# Exploring a minibinder against a Bacteroidales HD domain protein

The target is an HD domain-containing protein from Bacteroidales.

Target sequence: MDYQAIINKYYPEDNELRHILLVHSRAVADKALAIADRHPELSLDRQFIEEAAMLHDIGIVRCNAPGIQCFGTEPYICHGRIGAEMLRAEGFPQHARVCERHTGAGITRSQIIAQKLPLPEQDFLPETMEEKIICYADKFFSKSHLDEEKTIEQAIASLSKFGEEGVARFREWVKIF

Starting binder: QREEEEEEIEEEMRRILAEYEDMDDDEIEFYLEIILLRMGSIEAKLDFYYKARRYNPRLAAAILDIIENMYRRQ

A model of the two together, with the target as the first chain:
Amino acid sequence: MDYQAIINKYYPEDNELRHILLVHSRAVADKALAIADRHPELSLDRQFIEEAAMLHDIGIVRCNAPGIQCFGTEPYICHGRIGAEMLRAEGFPQHARVCERHTGAGITRSQIIAQKLPLPEQDFLPETMEEKIICYADKFFSKSHLDEEKTIEQAIASLSKFGEEGVARFREWVKIF
Amino acid sequence: QREEEEEEIEEEMRRILAEYEDMDDDEIEFYLEIILLRMGSIEAKLDFYYKARRYNPRLAAAILDIIENMYRRQ
């Protein structure tokens, strides 16, 4: 699939938001591909990993997060759901799963109910190894500090602000990747 | 139960106000949305805004922007 054509469709202007998206997504993709290369025994789909990592934040164009140049109206916490809706409409349901399951280290049904999140009341957890690798790689790169890669400890510190269940999943991924 | 939720929200408010300068912009946006969604009334949200304004105008501006966006769709 031509992920650049999809990005160009939703990000047609050469602006700071497009720059943030491309730099962040490339960093996530490159880290995920490096993990895949270190684990040939897992027989991972490198083409899918690159495509899904490059598209995982496609929904931010519709969100309100002025600090990272997002001037839409949707809550930022919804960017994974919105990206999933966009990619399903483009005919890519497996890439959509990566979008909706990449926030935090996944989000549970219980968390959505307890925190009244504007998301469907279901689990959104990475399930395939490709989904987990992309979610894992994402935790090392912020959209605010595009030239920096976090340490594992820094990624855990950031993730802990969202809750301990996500930290536990991330620690399991550290052991594998 | 409702009193426990208010205490948890107040605790998060104190944490965010104490730590916001160490957070990335997308990280702070994410957690402000969660905190504000759990507040049941616009009065509670505006109280949070006014508390933040005493300590950091940039954080307060982010809070107000989220509040305005939440109520624009009414």
């Amino acid at each position: 699939m031509d992920y650049q054509a999809i990005i160009n469709k939703y990000y047609p202007e050469d602006n700071e938001l497009r720059h943030i998206l491309l730099v962040h997504s490339r960093a996530v993709a490159d880290k995920a591909l490096a993990i895949a290369d270190r684990h040939p025994e897992l027989s991972l789909d490198r083409q899918f990993i690159e495509e899904a990592a490059m598209l995982h934040d496609i929904g931010i164009v519709r969100c309100n997060a002025p600090g990272i140049q997002c001037f839409g109206t949707e809550p930022y916490i919804c960017h994974g759901r919105i990206g999933a809706e966009m990619l399903r409409a483009e005919g890519f349901p497996q890439h959509a799963r990566v979008c909706e399951r990449h926030t935090g280290a996944g989000i549970t049904r219980s968390q959505i109910i307890a925190q009244k999140l504007p998301l469907p009341e279901q689990d959104f957890l990475p399930e395939t190894m490709e989904e987990k690798i992309i979610c894992y790689a994402d935790k090392f790169f912020s959209k605010s500090h595009l030239d920096e890669e976090k340490t594992i400890e820094q990624a855990i510190a950031s993730l802990s602000k969202f809750g301990e269940e996500g930290v536990a999943r991330f620690r399991e991924w550290v052991k594998i990747f | 139960q409702r009193e426990e939720e208010e205490e948890e929200i107040e605790e998060e408010m104190r944490r965010i106000l104490a730590e916001y300068e160490d957070m990335d912009d997308d990280e702070i946006e994410f957690y402000l949305e969660i905190i504000l969604l759990r507040m049941g009334s616009i009065e509670a949200k505006l109280d949070f805004y006014y508390k933040a304004r005493r300590y950091n105008p940039r954080l307060a501006a982010a809070i107000l922007d989220i509040i305005e966006n939440m109520y624009r769709r009414q």

Every structure and binding outcome here is a computed prediction, with nothing measured.

## D to N at position 26

What happens when binder D26, early in helix 2, loses its charge?

Prediction: The modelled interface deteriorates, so the starting design remains the incumbent. Both side chains lie against target I68 and Y76, but asparagine trades a hydrogen bond to the target K143 backbone for bonds to S144. This loop may prefer a carboxylate, which accepts hydrogen bonds more strongly than an amide.

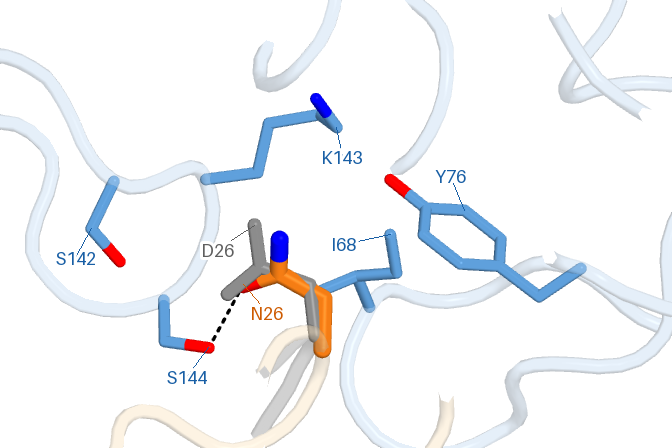
D to N at position 26 near target I68, Y76, K143 and S144, with the old side chain gray, the new one orange and target residues blue. Dashes in these pictures mark polar contacts in a single prediction; the description keeps to bonds found in a majority of the models.

## E to D at position 29 and E to Q at position 33

How does helix 2 fare with one acid shortened and another neutralized?

Prediction: The pair is computed to be unfavorable and is dropped. Binder D29 reaches the target G67 backbone but leaves Y76. Binder Q33 bonds to the target N64 backbone, abandoning glutamate's contact with P75 and its hydrogen bonds to the Y76 and I77 backbone. Those bonds look like a costly loss, though either substitution could be responsible.

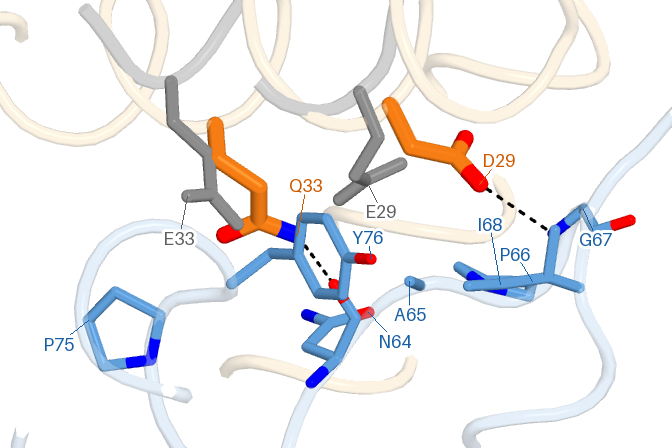
E to D at position 29 and E to Q at position 33, with target N64, G67, P75 and Y76.

## N to M at position 69

What does a longer, nonpolar side chain do in helix 4?

Prediction: The modelled interface improves, making this variant the incumbent. Methionine keeps asparagine's contact with target N64, gives up a hydrogen bond to the T73 backbone and reaches P75. A proline ring is a plausible partner for methionine, but contacts also shift elsewhere, so the source of the gain is uncertain.

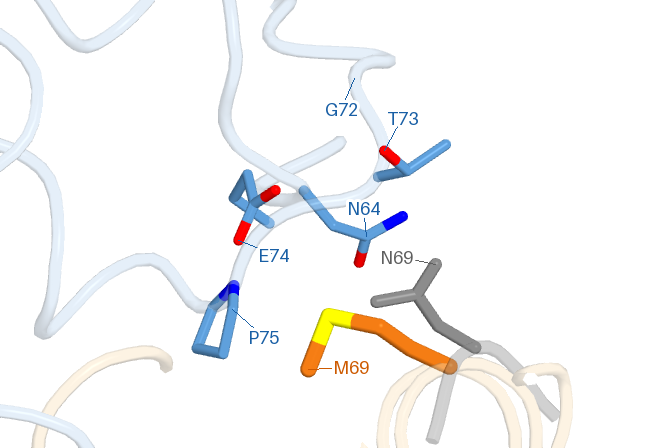
N to M at position 69, beside target N64, T73 and P75.

## E to Q at position 29

What if binder position 29 keeps its length but sheds its charge?

Prediction: This substitution is computed to be favorable and joins the incumbent. Glutamine still rests against target A65 and Y76, and adds a hydrogen bond to the N64 backbone. Unlike a carboxylate, its amide can donate to a backbone carbonyl, which may explain the benefit.

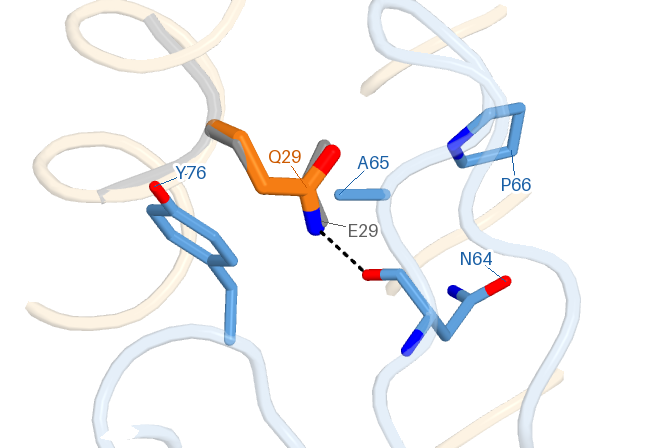
E to Q at position 29, with target N64, A65 and Y76.

## I to D at position 34

How does an acid compare with this isoleucine in helix 2?

Prediction: The modelled interface deteriorates sharply, and isoleucine stays. Binder I34 nestles against target I77 and F162, whereas aspartate only grazes Q115 and L117. The likely cost is lost hydrophobic contact, compounded by placing a charge beside nonpolar groups that cannot replace the water around it.

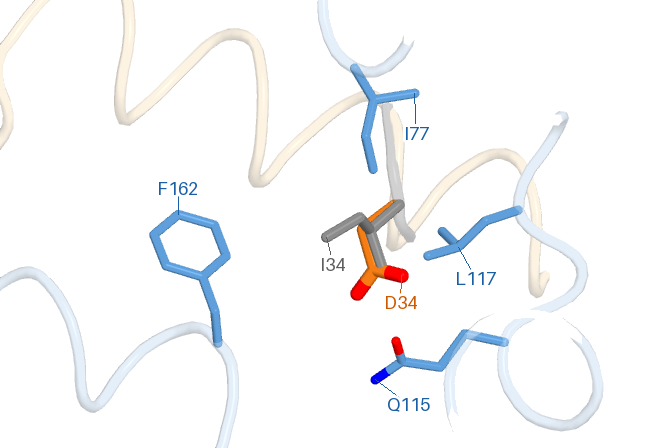
I to D at position 34, among target I77, Q115, L117 and F162.

## L to K at position 37

What follows from a positive charge one turn farther along the helix?

Prediction: Lysine is computed to be unfavorable, so the incumbent stands. The side chain moves from target P118 to K116, exchanging a nonpolar partner for one of like charge, probably a poorer match. Binder Y31 and D65 also lose contacts.

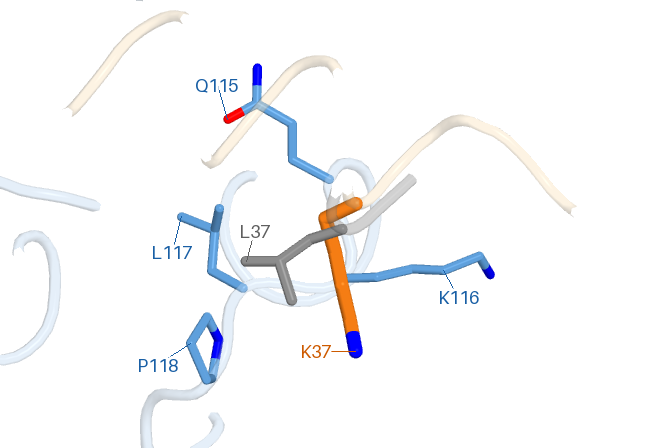
L to K at position 37, near target K116 and P118.

## M to Q at position 69

How does a polar residue of similar length compare with the binder's methionine?

Prediction: The modelled interface is essentially unchanged, and methionine is retained. Glutamine touches target N64 but loses T73 and P75. Contact with P75 therefore seems dispensable here and cannot by itself explain methionine's earlier advantage over asparagine. Length may matter more than polarity.

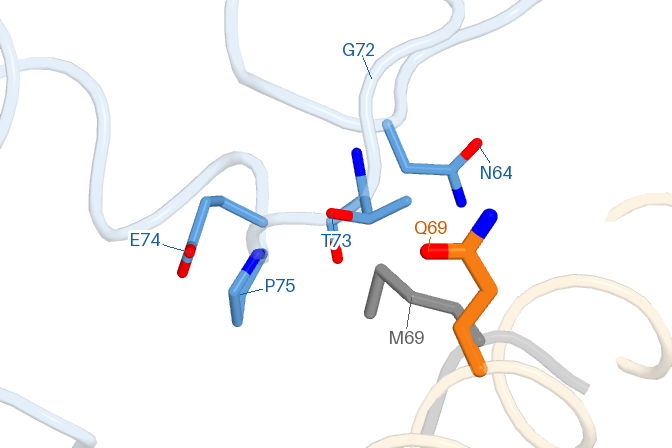
M to Q at position 69, beside target N64, T73 and P75.

## D to A at position 25 and D to E at position 26

What comes of removing one acid and lengthening its neighbor at the start of helix 2?

Prediction: Together they improve the modelled interface, and both enter the incumbent. Binder A25 has less contact with target S144 but keeps its backbone hydrogen bond to that residue. Binder E26 preserves the bond to the target K143 backbone while reaching S142 and hydrogen bonding to S144. The extra reach may suit this loop, although neither substitution is tested alone.

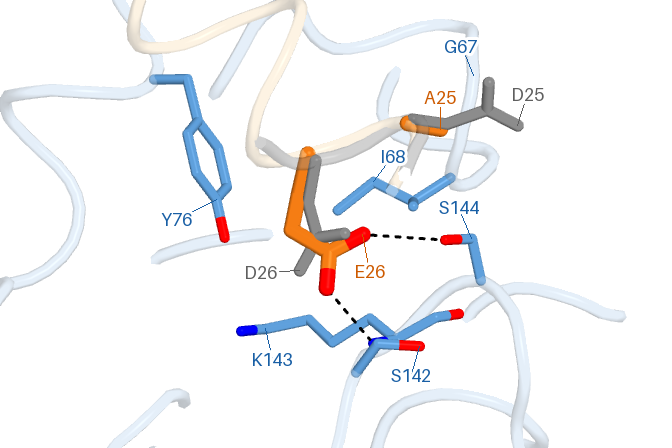
D to A at position 25 and D to E at position 26, with target G67, S142, K143 and S144.

## F to Y at position 30 and R to K at position 73

Do conservative swaps in helix 2 and the binder's tail make a difference?

Prediction: The pair is computed to be about neutral and is not kept. Tyrosine meets the same target residues as phenylalanine, namely Y76, I77, T103 and F162, and its hydroxyl adds no hydrogen bond to the target. Binder R73 only brushes target T73, and lysine finds no lasting partner.

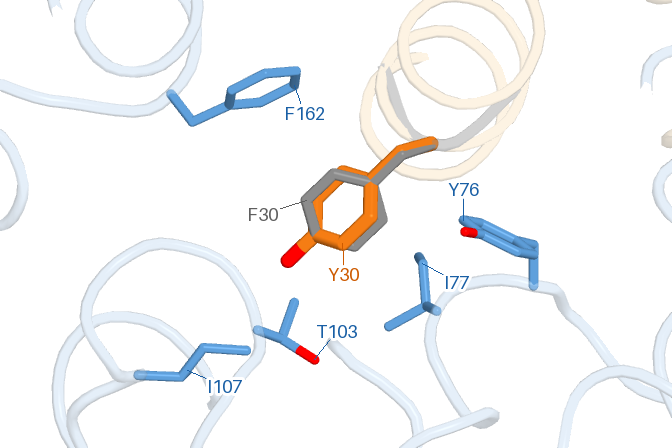
F to Y at position 30, among target Y76, I77, T103 and F162.

## A to N at position 25

What does an amide do in place of the binder's small alanine?

Prediction: The modelled interface holds level, so alanine stays. Asparagine adds a hydrogen bond to the target G67 backbone and more contact with S144, while the backbone bond to S144 persists. A new hydrogen bond can simply replace one made with water, which may be the case here.

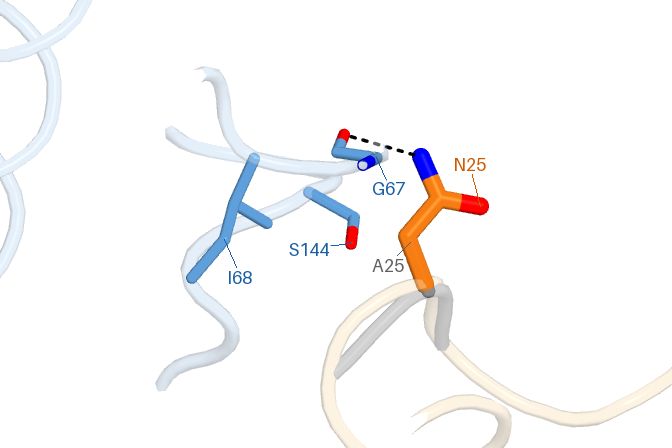
A to N at position 25, near target G67 and S144.

## L to Y at position 37 and D to N at position 65

How does an aromatic ring in helix 2 combine with a neutralized acid in helix 4?

Prediction: The combination is computed to be favorable and becomes the incumbent. Binder L37 touches target L117 at this stage, whereas tyrosine lies against P75 and P118. Binder N65 keeps aspartate's hydrogen bond to target N64 and adds contact with P66. Aromatic rings often stack well on prolines, but the gain could come from either position.

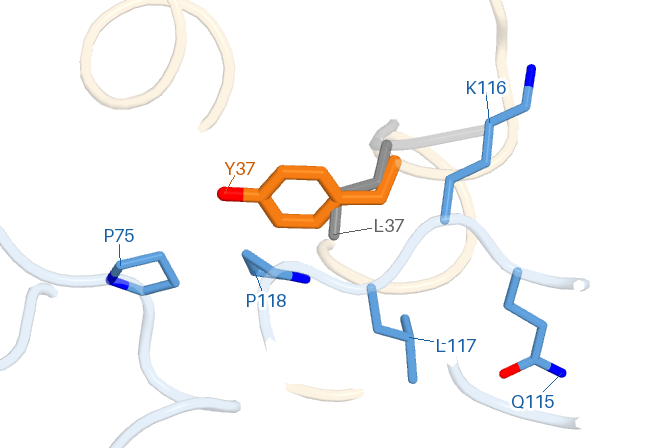
L to Y at position 37, with target P75, L117 and P118.

## E to W at position 26 and E to Y at position 33

What happens when large aromatics replace two glutamates in helix 2?

Prediction: The modelled interface deteriorates severely, and the variant is discarded. In the incumbent, binder E26 hydrogen bonds to target S142, K143 and S144, and binder E33 to the target Y76 and I77 backbone. The variant cannot be placed reliably, so its contacts are unknown. Presumably one or both rings fail to stand in for a compact, charged acceptor.

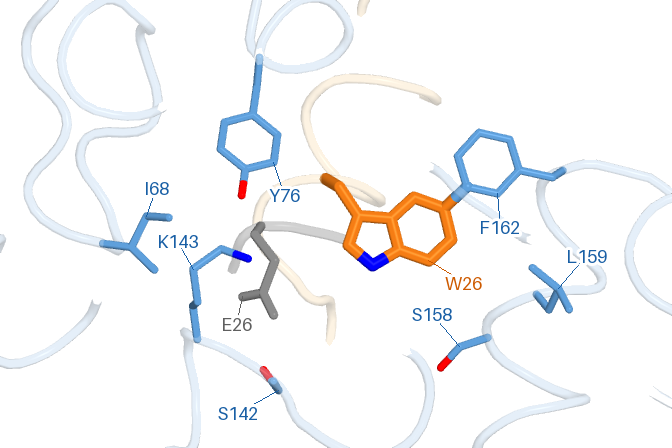
E to W at position 26, shown with target I68, Y76, S142 and K143.

## F to L at position 30

How does a smaller aliphatic side chain compare with the binder's phenylalanine?

Prediction: Little changes in the modelled interface, and phenylalanine remains. Leucine loses target Y76 and T103 but still meets I77 and F162. Since tyrosine is also tolerated, covering those two hydrophobic residues may matter more than the exact shape that covers them.

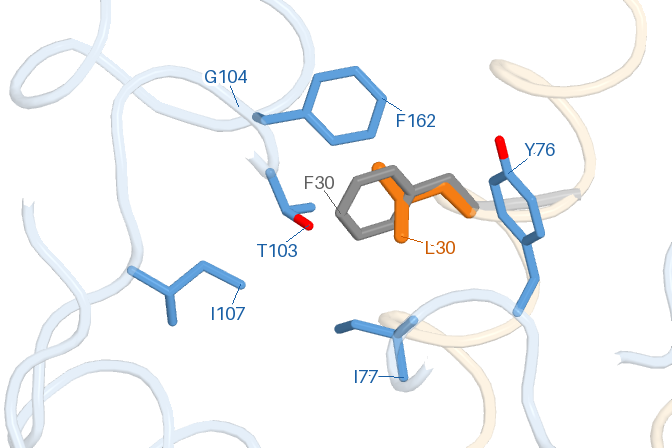
F to L at position 30, among target Y76, I77, T103 and F162.

## E to Y at position 33 and M to N at position 69

What if tyrosine at binder position 33 accompanies a return to asparagine in helix 4?

Prediction: This pair is computed to be strongly unfavorable, leaving the incumbent in place. Binder Y33 gives up the bonds to the target Y76 and I77 backbone and sits against L117 and P118, while binder N69 regains its bond to the target T73 backbone. The whole binder shifts, and its E19 and M23 lose target K161. Every variant that replaces E33 fares worse, suggesting an anchor, but each carries a second substitution, and asparagine at 69 has already trailed methionine.

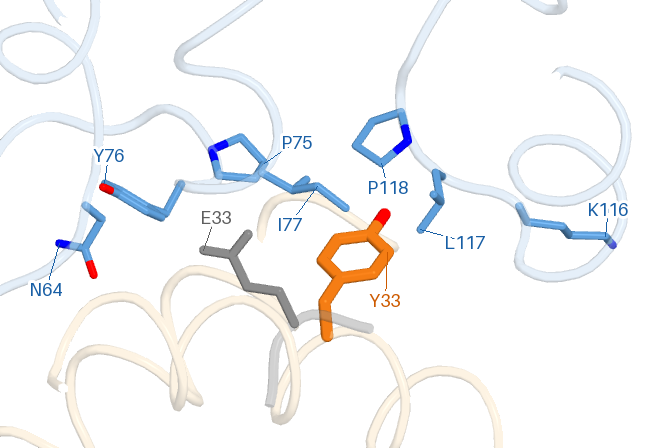
E to Y at position 33, with target Y76, I77, L117 and P118.

## Y to L at position 31 and R to N at position 73

What is the effect of removing a ring from helix 2 and a charge from the tail?

Prediction: The computed effect is negligible, and neither is adopted. Leucine touches target F162 as tyrosine does, so a nonpolar contact seems sufficient. Binder position 73 stays out of the interface. Binder E19 loses its salt bridge to target K161 with no evident cost.

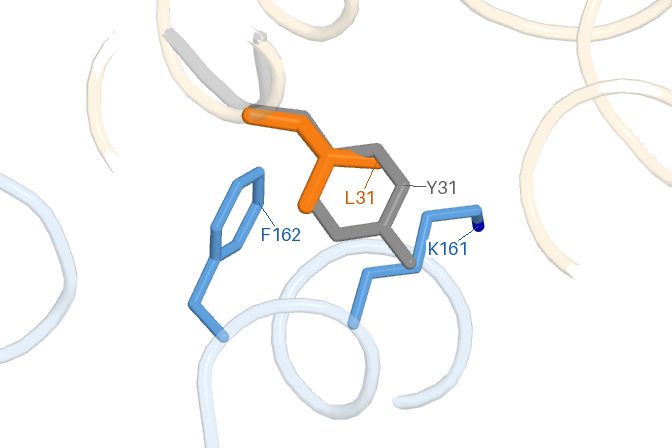
Y to L at position 31, beside target K161 and F162.

## L to V at position 17

Does a smaller hydrophobic residue in helix 1 change anything?

Prediction: The modelled interface stays much the same, and the incumbent keeps leucine. Neither side chain makes lasting contact with the target, which probably explains the indifference.

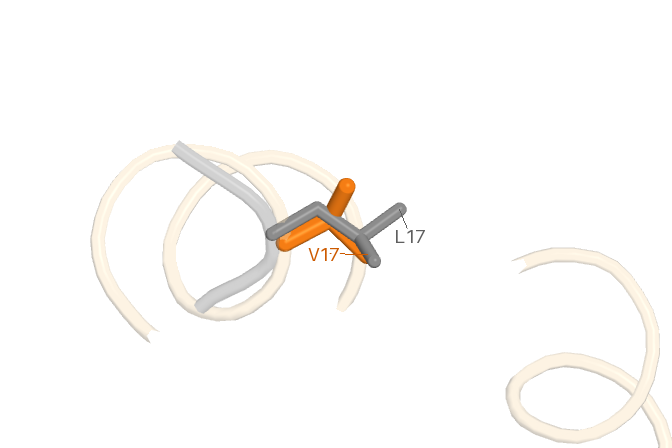
L to V at position 17, with no target residue close enough to draw.

## R to N at position 73

What does the tail substitution do on its own?

Prediction: It is computed to be roughly neutral, so arginine stays. Neither residue engages the target consistently, suggesting that this charge contributes little to the interface.

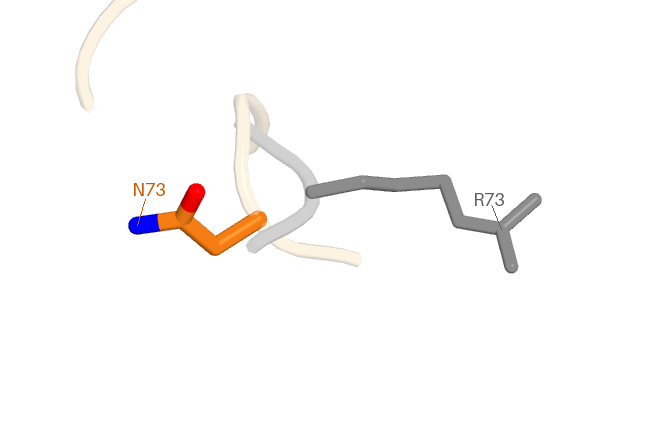
R to N at position 73, with no target residue near enough to show.

## I to R at position 35 and F to L at position 48

How do a new charge in helix 2 and a smaller side chain in helix 3 fare?

Prediction: The modelled interface is no better or worse, and the incumbent is retained. Neither position holds on to the target before or after. Binder E27 switches its salt bridge from target K161 to K150 and loses contact with S158, apparently an even trade.

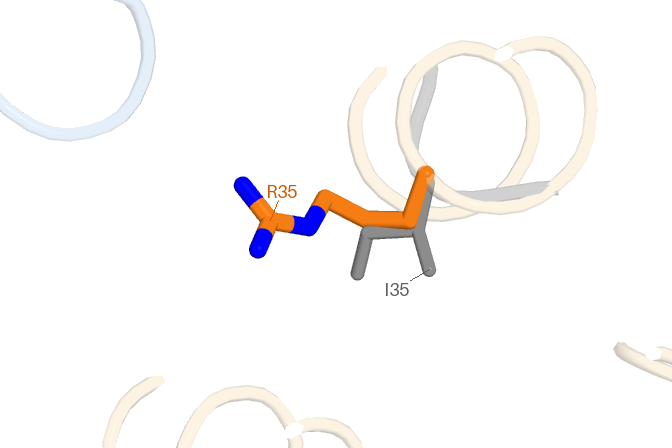
I to R at position 35, with no target residue within drawing distance.

## The resulting design and what the target favors

The best design overall carries D to A at position 25, D to E at 26, E to Q at 29, L to Y at 37, D to N at 65 and N to M at 69. Its modelled interface improves greatly on the starting one and is predicted with confidence.

Final binder: QREEEEEEIEEEMRRILAEYEDMDAEEIQFYLEIILYRMGSIEAKLDFYYKARRYNPRLAAAILNIIEMMYRRQ

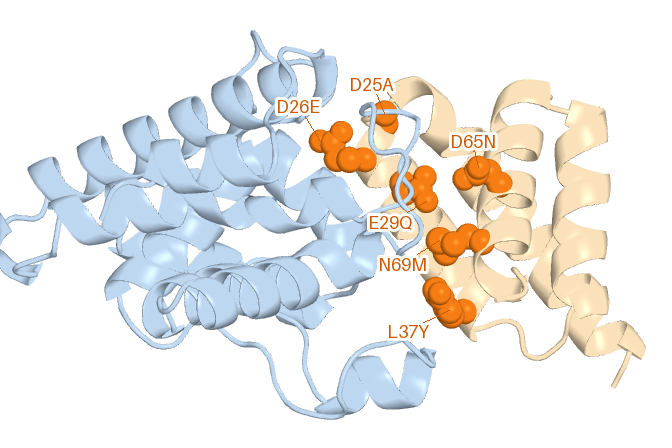
The final complex, with the target pale blue, the binder pale orange and side chains that differ from the start as orange spheres.

The predictions favor a binder whose helix 2 presents a hydrophobic center flanked by polar groups that reach the target's backbone. Binder positions 30 and 34 cover target I77 and F162. Phenylalanine, tyrosine and leucine all serve at 30, and isoleucine far outperforms aspartate at 34. Beside them, tyrosine or leucine at binder position 31 meets target F162.

Around that center, the favored pattern is glutamate at binder position 26 for the target's S142 to S144 loop, glutamine at 29 for the target N64 backbone, and glutamate at 33 for the target Y76 and I77 backbone. Binder Y37 and N65, both touching target prolines, are favored as a pair. At binder position 69, methionine or glutamine is preferable to the shorter asparagine.

The predictions argue against aspartate at binder position 34, lysine at 37 and asparagine at 26. On the evidence of paired substitutions, they also discourage replacing E33 or putting a bulky ring at 26. The substitutions tried away from the interface, at binder positions 17, 35, 48 and 73, offer no computed gain.